# Lecture Notes: Binder Variants Against a DksA C4-Type Domain-Containing Protein

The target is the DksA C4-type domain-containing protein from Candidatus Yanofskybacteria; the sequence shown may be one domain of it.

Target sequence: MTIDELQKLYESLEAEEKTLKDQLNRIANKNPAVKGDYEVRVPNYGDEDEENIQESVDLDSNMAMVNELETKLREIEETKKKIKDGTYGKTN

Starting binder sequence: SSAAISALLDQIDNAEDLTIRQLIILIIIITEIIKENASNPRIVRKAIPVLRRLIRRLKAARKREKGKGGGGGNSQ

Here is the predicted structure of the unmutated complex.
Amino acid sequence: MTIDELQKLYESLEAEEKTLKDQLNRIANKNPAVKGDYEVRVPNYGDEDEENIQESVDLDSNMAMVNELETKLREIEETKKKIKDGTYGKTN
Amino acid sequence: SSAAISALLDQIDNAEDLTIRQLIILIIIITEIIKENASNPRIVRKAIPVLRRLIRRLKAARKREKGKGGGGGNSQ
């Protein structure tokens, strides 16, 4: 792998990583239930059955999207690690 | 492995005619190598001089670009 190819690949991985992180942040900012999943431990008061069902449906849809984006981020991190380890493009 | 990282560092250190954009990205990569291998003195001792040389090359490249822009490239 040439230095030109290395620079271009690493730069493109960083750009894609930023795009994916921005998408995750938009999901969290537009969907308080997704953002509040970290705070799900805070108890709710009153009758919550219907509210919890609707929240659960919205959360499941957004969490599937979040899981897909996080999988792509993990793959980028693994590729960046191979580049930094000097092992990118090697099978063993 | 330490040998694979050493070979990468040699490849970077021997590269000629690097652009400013290439120098910036390589500096980022070597900085991250140092941080992730901080407990391996063989890697750190080799990586630090390479990083210092890239930073000097970047500063020199930026100085040439600034002097060129100030002298002859002002046909906006």

Every structure and every statement about binding below was computed, not measured in a laboratory.

## I12R with R21E

The first baseline was the starting design. I12R changed a helix 1 residue that made only slight contact with the target's Ile3. R21E changed a helix 2 residue that packed against the target's Glu11 and formed a salt bridge with it.

Binding was evaluated for the I12R and R21E pair, which was predicted to hurt binding severely. The baseline was kept. The model no longer settled on a reliable placement, so no new contacts can be read. R21E put a negative charge where a positive one had faced Glu11, which probably did not help, but the pair does not show which substitution mattered more.

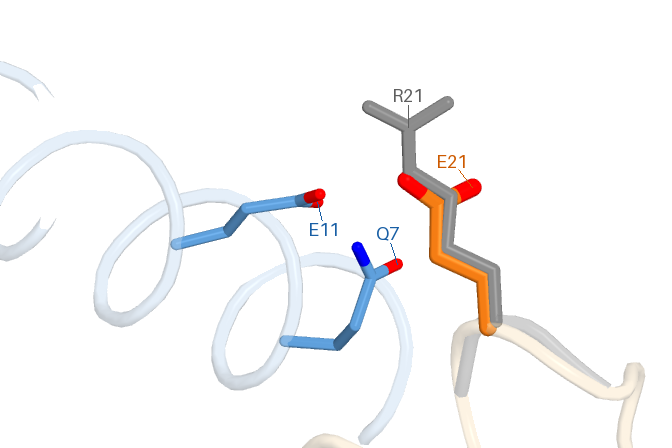
Close-up of R21E, with the old side chain in gray, the new one in orange and the target's Gln7 and Glu11 in blue. Only one of the repeated predictions is pictured each time, with dashes for its possible hydrogen bonds; the text goes by what most predictions agree on, which may be fewer bonds.

## A4D

Ala4 sits in helix 1 of the binder, where it packed against the target's Gly86, a loop residue. A4D replaced this small, neutral side chain with a larger, negatively charged one.

A4D was evaluated for its effect on binding to the target, and the predicted call is strongly unfavorable. The baseline did not change. The variant gave no dependable arrangement at the interface. The acid may have fitted poorly beside Gly86 in this background, though the target's Lys90 lies in the same region and could in principle attract it.

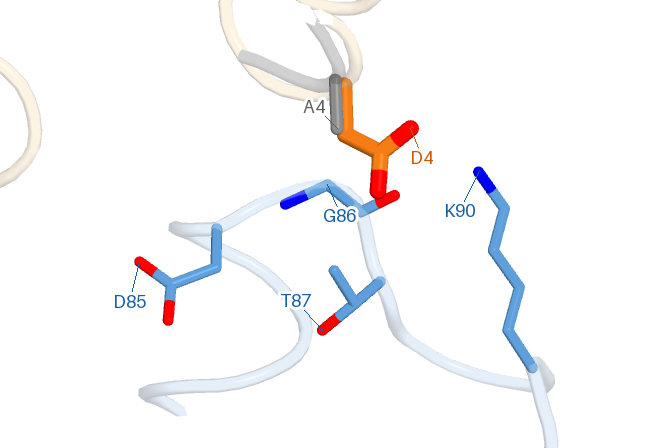
Close-up of A4D, drawn on the earlier design's pose, with the target's Asp85, Gly86, Thr87 and Lys90.

## I12R

This variant carried I12R alone, with Arg21 left in place. As before, Ile12 made only a slight contact with the target's Ile3.

The binder was changed by I12R, and what followed for binding was a large predicted impairment. The baseline stood. Again the interface could not be modelled with confidence. The substitution was therefore harmful in the model without any help from R21E. A long, charged side chain probably suits this greasy position poorly, although so slight a target contact does not account for the size of the loss.

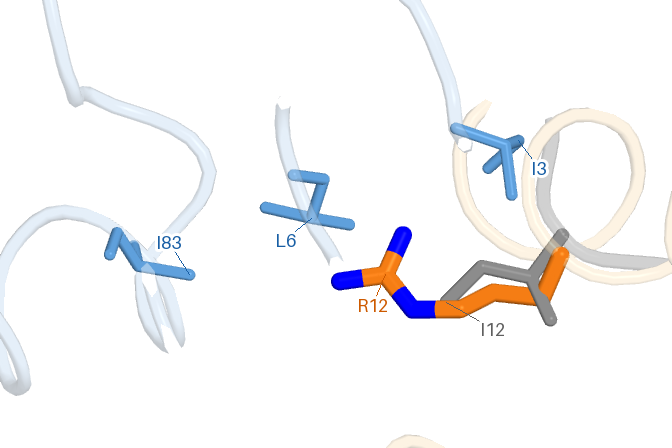
Close-up of I12R, drawn on the earlier design's pose, with the target's Ile3, Leu6 and Ile83.

## A4E with I12N

Two helix 1 residues changed together. A4E replaced the alanine packed against the target's Gly86, and I12N replaced the isoleucine that lightly met the target's Ile3.

Once the A4E and I12N variant was considered, binding was expected to decrease greatly relative to the baseline, which was retained. No trustworthy set of new contacts emerged. I12N exchanged a hydrophobic side chain for a polar one next to Ile3, a plausible source of trouble, but the contribution of A4E cannot be separated from it.

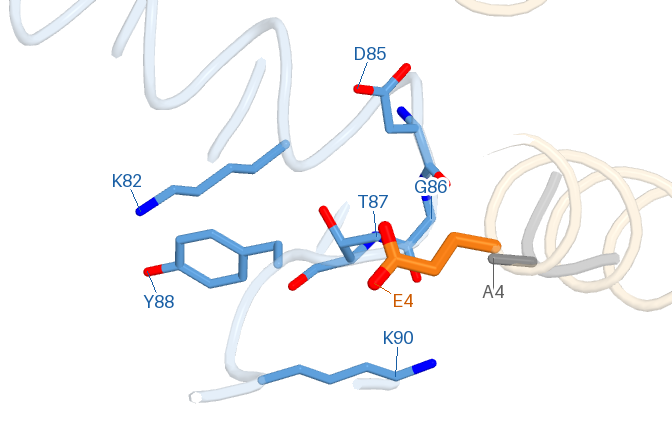
Close-up of A4E, drawn on the earlier design's pose, with the target's Lys82, Asp85, Gly86, Thr87, Tyr88 and Lys90.

## I25M

Ile25, in helix 2, packed against three residues on one of the target's helices: Gln7, Tyr10 and Glu11. I25M kept the position hydrophobic but changed the shape of the side chain.

For the I25M variant, the interface with the target was predicted to be much worse. The baseline was unchanged. The model lost its confident view of how the partners meet. Methionine is also greasy, so hydrophobicity alone seems not to be enough here; its longer, more flexible chain may have filled the space less well.

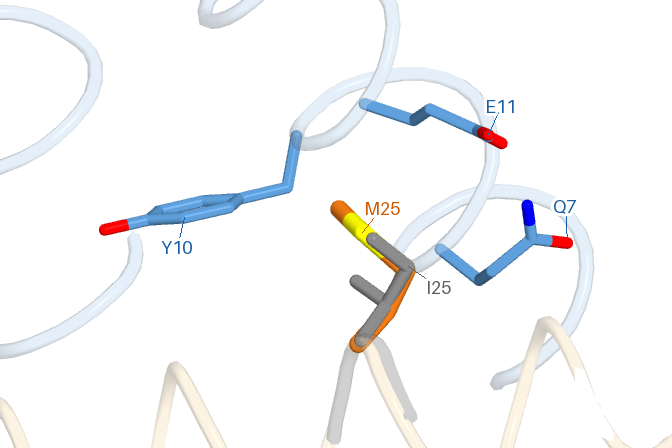
Close-up of I25M, drawn on the earlier design's pose, with the target's Gln7, Tyr10 and Glu11.

## I33Y with E36Y

Both substitutions fell in helix 2, and both old residues met the target's Lys84. Ile33 packed against it, while Glu36 packed against it and also formed a salt bridge.

Given I33Y and E36Y, the model would expect binding that is greatly diminished. The baseline remained in place. The new tyrosines had no reliably predicted contacts. E36Y removed a negative charge that had paired with Lys84, which is a likely part of the cost, but the two changes were not tested apart.

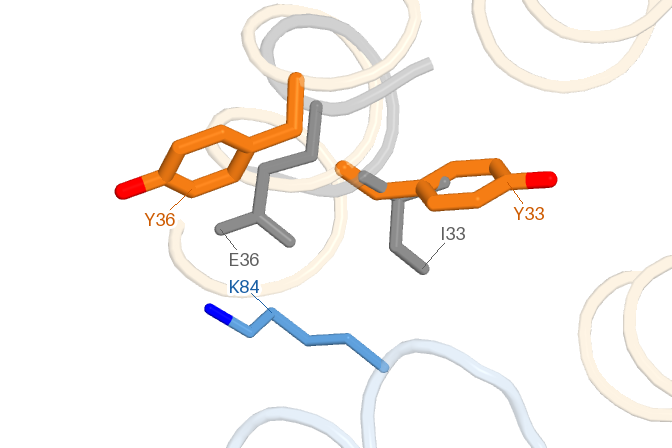
Close-up of I33Y and E36Y, drawn on the earlier design's pose, with the target's Lys84.

## L8I with R21H

Leu8, in helix 1, packed against the target's Lys84 and Gly86. Arg21, in helix 2, packed against Glu11 and formed a salt bridge with it. L8I was a modest change of shape; R21H shortened the side chain and weakened its positive character.

Binding was evaluated for L8I with R21H, which was predicted to hurt binding badly. The baseline carried on. The resulting interface was too uncertain to describe. Histidine is often uncharged near neutral pH, so a weaker attraction to Glu11 is one possible reason, with the share due to L8I left open.

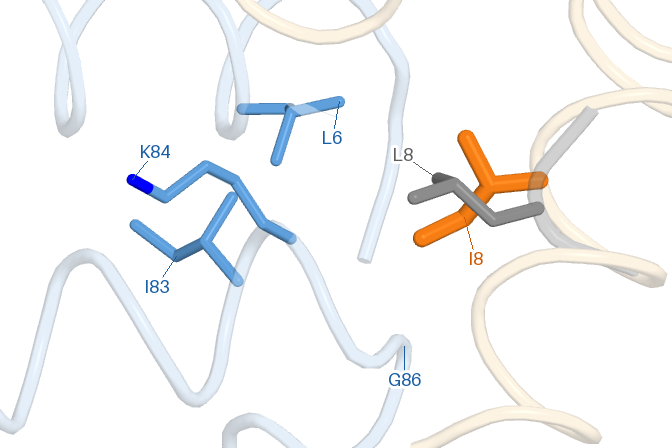
Close-up of L8I, drawn on the earlier design's pose, with the target's Leu6, Ile83, Lys84 and Gly86.

## S1P with L26M

Ser1, in the loop at the start of the binder, just reached the target's Asp85. Leu26, in helix 2, made light contact with Ile3 and Leu6. S1P and L26M changed both.

S1P with L26M was evaluated for its effect on binding to the target, and the predicted call is strongly unfavorable. The baseline was not replaced. No secure contacts were predicted for either new residue. The earlier contacts were so light that they do not explain a loss this large, and the pair does not reveal which substitution was responsible.

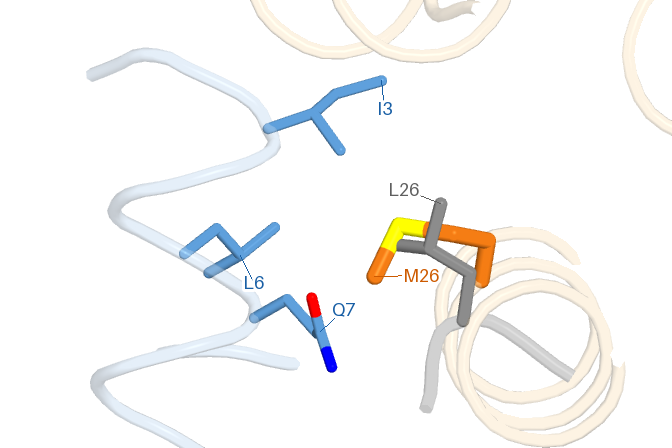
Close-up of L26M with the target's Ile3, Leu6 and Gln7.

## R21F with E36H

Both old residues were charged and sat in helix 2. Arg21 packed against and salt-bridged the target's Glu11, and Glu36 did the same with Lys84. R21F brought in an aromatic ring, and E36H an imidazole.

The binder was changed by R21F and E36H, and the predicted consequence for binding was a large impairment. The baseline was kept. The model offered no firm picture of the new side chains. Two salt bridges lost their original partners at once, which may well explain the drop, though not how it divides between them.

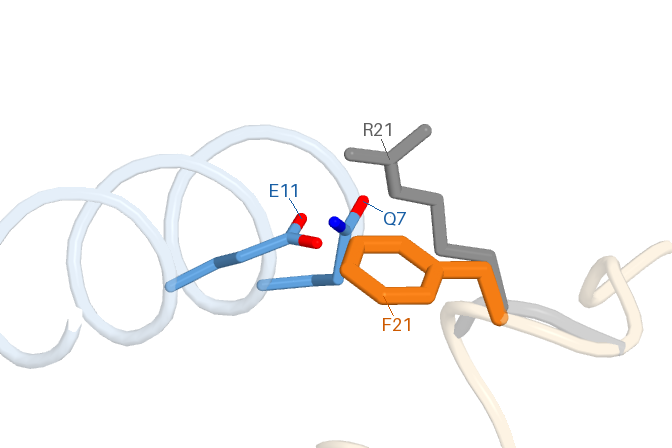
Close-up of R21F, drawn on the earlier design's pose, with the target's Gln7 and Glu11.

## Q11F with N74D

Gln11, in helix 1, made a hydrogen bond to the backbone of the target's Met1 and packed against Ile3. Asn74, in helix 3, had no steady contact with the target. Q11F and N74D changed them together.

Once the Q11F and N74D variant was considered, binding was expected to increase relative to the baseline. Both substitutions were carried forward in a new baseline. Phe11 packed against Thr2 and Ile3, while the binder's Ala15, Leu18 and Gln22 also came to pack against Ile3. Asp74 still touched nothing steadily. An aromatic ring beside a greasy isoleucine is a reasonable explanation, but N74D was not tested separately.

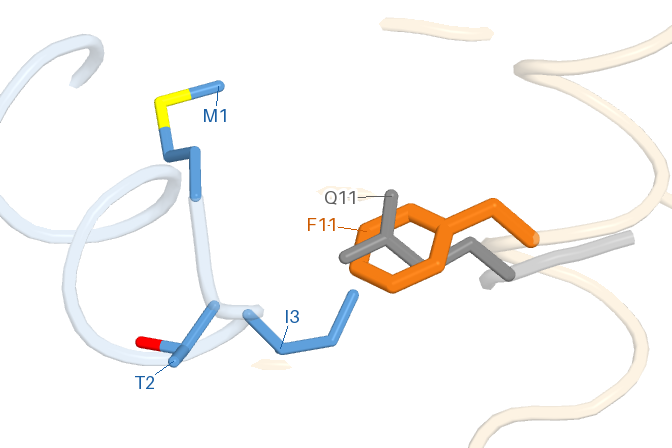
Close-up of Q11F with the target's Met1, Thr2 and Ile3.

## F11A with I28R

F11A cut back the new phenylalanine, which packed against the target's Thr2 and Ile3. I28R replaced a helix 2 isoleucine that only lightly met Tyr10 and Glu14.

For the F11A and I28R variant, the interface with the target was predicted to be much worse. The baseline, with Phe11 and Asp74, stayed. The contacts could not be assigned reliably. Alanine is too small to replace the packing of a phenylalanine, a likely contributor, yet I28R changed at the same time and its effect is not isolated.

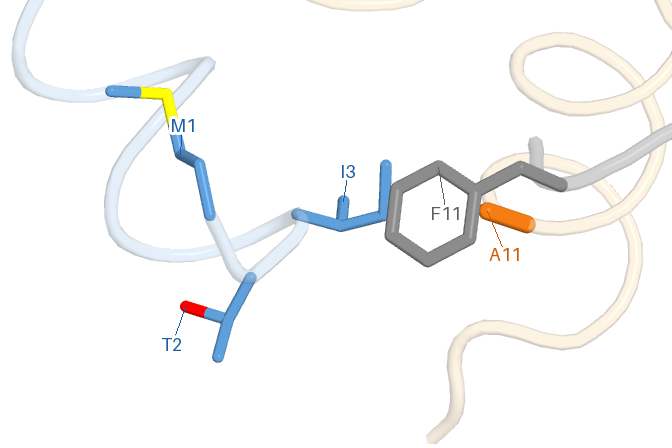
Close-up of F11A with the target's Met1, Thr2 and Ile3.

## A4D again

A4D was now tested alone in the baseline carrying Phe11 and Asp74. Ala4 still packed against the target's Gly86.

Given A4D, the model would expect binding that is greatly diminished. The baseline held. Once more the predicted complex was not well defined. The Q11F and N74D changes had not made the acid acceptable by itself. The contacts give no clear reason, since Lys90 remained a possible partner of opposite charge nearby.

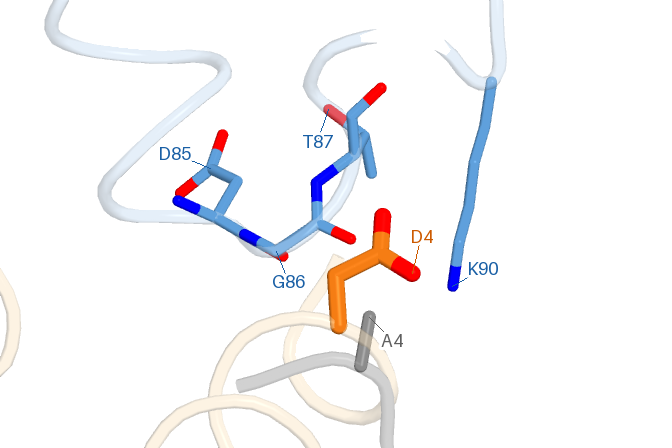
Close-up of A4D, drawn on the earlier design's pose, with the target's Asp85, Gly86, Thr87 and Lys90.

## I55K

Ile55 lies in helix 3 and had no steady contact with the target. I55K replaced its greasy side chain with a long, positively charged one.

Binding was evaluated for I55K, which was predicted to help binding. The substitution joined the baseline. Lys55 also made no steady target contact, so the interface does not explain the gain. Any benefit would have to be indirect, and its source is unknown.

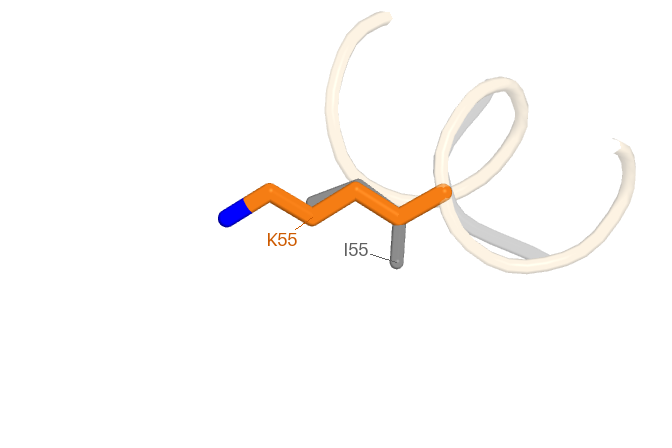
Close-up of I55K, where no target residue is close enough to be drawn.

## L8D

In this baseline Leu8, in helix 1, packed against the target's Lys84. L8D exchanged its greasy side chain for a shorter, negatively charged one.

L8D was evaluated for its effect on binding to the target, and the predicted call is strongly unfavorable. The baseline was unaltered. The new aspartate had no well-supported contacts. Although an acid might be attracted to Lys84, the loss of hydrophobic bulk probably outweighed that here.

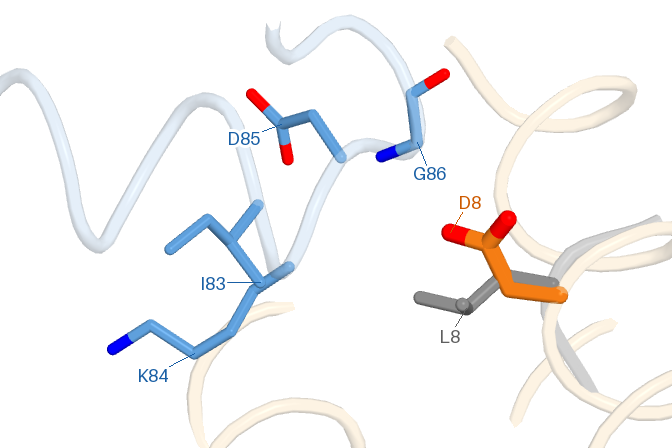
Close-up of L8D, drawn on the earlier design's pose, with the target's Ile83, Lys84, Asp85 and Gly86.

## E32Q

Glu32, in helix 2, had mixed surroundings on the target: a hydrogen bond to Tyr10, a salt bridge with Lys84 and the like charge of Glu14 close by. E32Q kept nearly the same size but removed the negative charge.

The binder was changed by E32Q, and a large impairment of binding was predicted. The baseline persisted. The model could not place the interface confidently. Glutamine can still hydrogen bond, so the lost charge opposite Lys84 is the likelier reason, and it seems to matter more than any relief from Glu14.

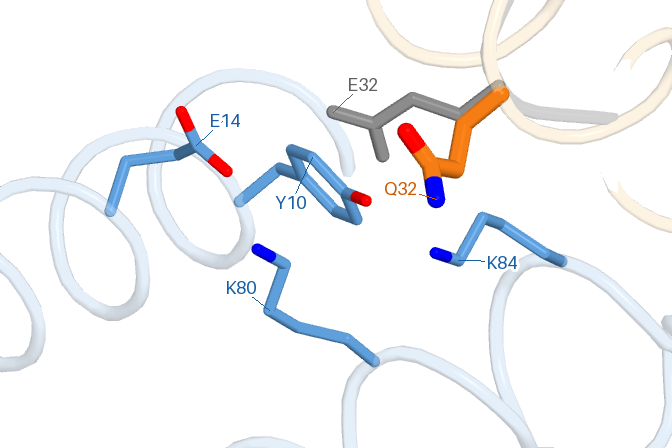
Close-up of E32Q, drawn on the earlier design's pose, with the target's Tyr10, Glu14, Lys80 and Lys84.

## L8I with I25T

Leu8 packed against the target's Lys84, and Ile25 against Gln7, Tyr10 and Glu11. L8I kept a similar bulk, whereas I25T made its position smaller and more polar.

Once the L8I and I25T variant was considered, binding was expected to decrease greatly relative to the baseline, which was retained. No dependable contacts replaced the old ones. Threonine offers less greasy surface than isoleucine, a plausible reason for the loss, but L8I may also have contributed.

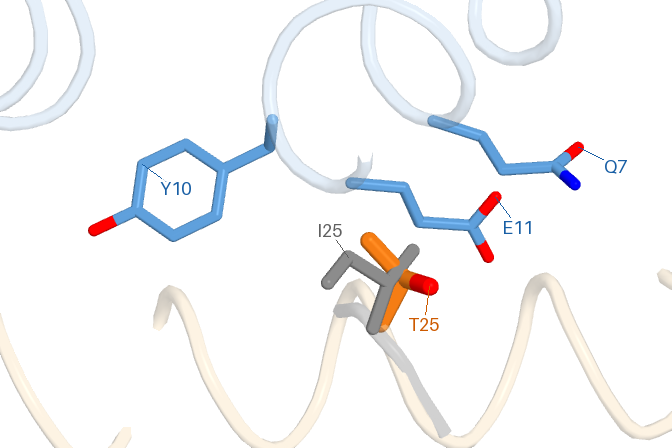
Close-up of I25T, drawn on the earlier design's pose, with the target's Gln7, Tyr10 and Glu11.

## Q22E with E36M

Gln22, in helix 2, packed against the target's Ile3 and Gln7 and hydrogen bonded to Gln7. Glu36, further along the same helix, packed against Lys84 and formed a salt bridge with it. Q22E added a negative charge, and E36M removed one.

For the Q22E and E36M variant, the interface with the target was predicted to be much worse. The baseline was left as it was. The new arrangement remained unresolved. Methionine cannot form a salt bridge with Lys84, which may be part of the reason; the effect of Q22E is not separable.

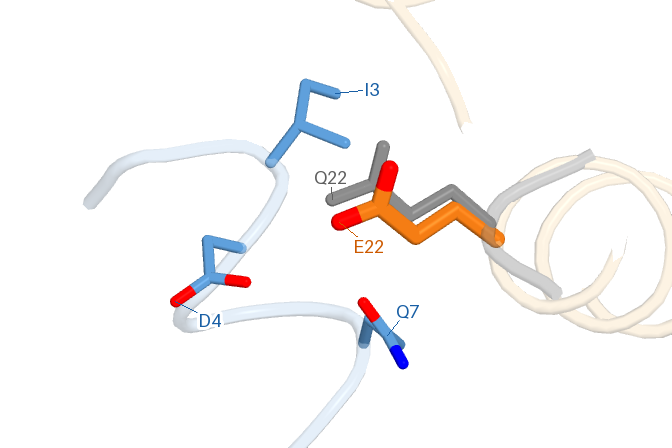
Close-up of Q22E, drawn on the earlier design's pose, with the target's Ile3, Asp4 and Gln7.

## A4D with I28R

Here two substitutions seen earlier came together, in the baseline carrying Phe11, Lys55 and Asp74. Ala4 packed against the target's Gly86, and Ile28 lightly met Tyr10.

Given A4D with I28R, the model would expect binding that is improved. Both substitutions were carried forward. Asp4 packed against Gly86 and Thr87 and formed a salt bridge with Lys90, while Arg28 packed against Glu14 and formed a salt bridge with it. Two new pairs of opposite charges are a sensible explanation. However, A4D had failed alone in earlier backgrounds, and I28R was never tested alone, so the gain belongs to the combination in this background.

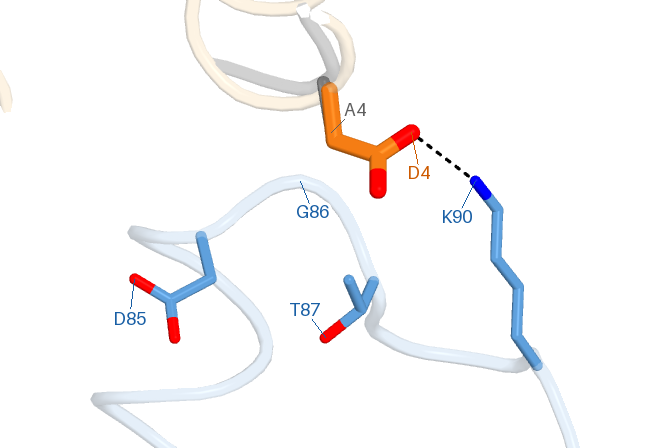
Close-up of A4D with the target's Asp85, Gly86, Thr87 and Lys90.

## The Best Design

This last variant was the best overall, and its binding was predicted to be far better than the starting design's. It carries A4D, Q11F, I28R, I55K and N74D, and its interface was modelled with confidence.

Best binder sequence: SSADISALLDFIDNAEDLTIRQLIILIRIITEIIKENASNPRIVRKAIPVLRRLKRRLKAARKREKGKGGGGGDSQ

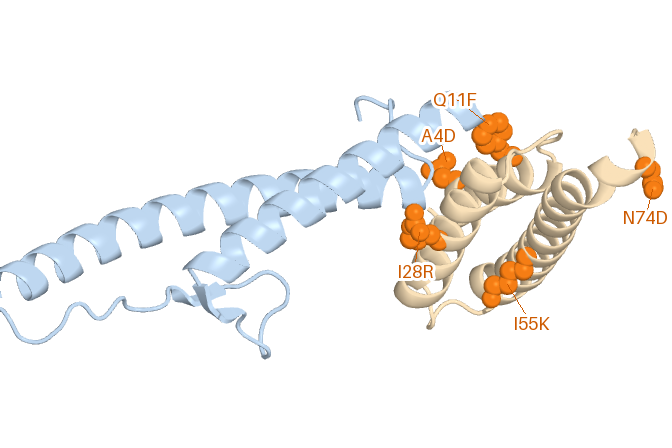
The whole final complex, with the target in pale blue, the binder in pale orange and the side chains that differ from the start as orange spheres.

## What This Target Wants From a Binder

The predictions favor a binder whose first two helices combine greasy packing with well-placed charges. At position 25, isoleucine is favored: methionine alone was predicted to be much worse, and threonine failed in a pair. Position 8 favors leucine; aspartate alone failed, while isoleucine failed only in company. Position 12 is best left as isoleucine, since arginine failed even alone. At position 11, phenylalanine suits the patch around the target's Thr2 and Ile3, though its gain came alongside N74D.

Charge should match the target's own. Glutamate at position 32 faces Lys84, and even the close substitute glutamine was predicted to cost a great deal. Glutamate at 36 and arginine at 21 pair with Lys84 and Glu11. Every replacement tried at those two positions failed, but always alongside another change, so keeping them is prudent rather than proven.

Aspartate at 4 and arginine at 28 are favored together, facing Lys90 and Glu14; aspartate at 4 without that arginine is best avoided. Lysine at 55 is also favored, for reasons the contacts do not show. The broader lesson is that a substitution's predicted value can depend on its background, so a failure in one design need not hold in the next.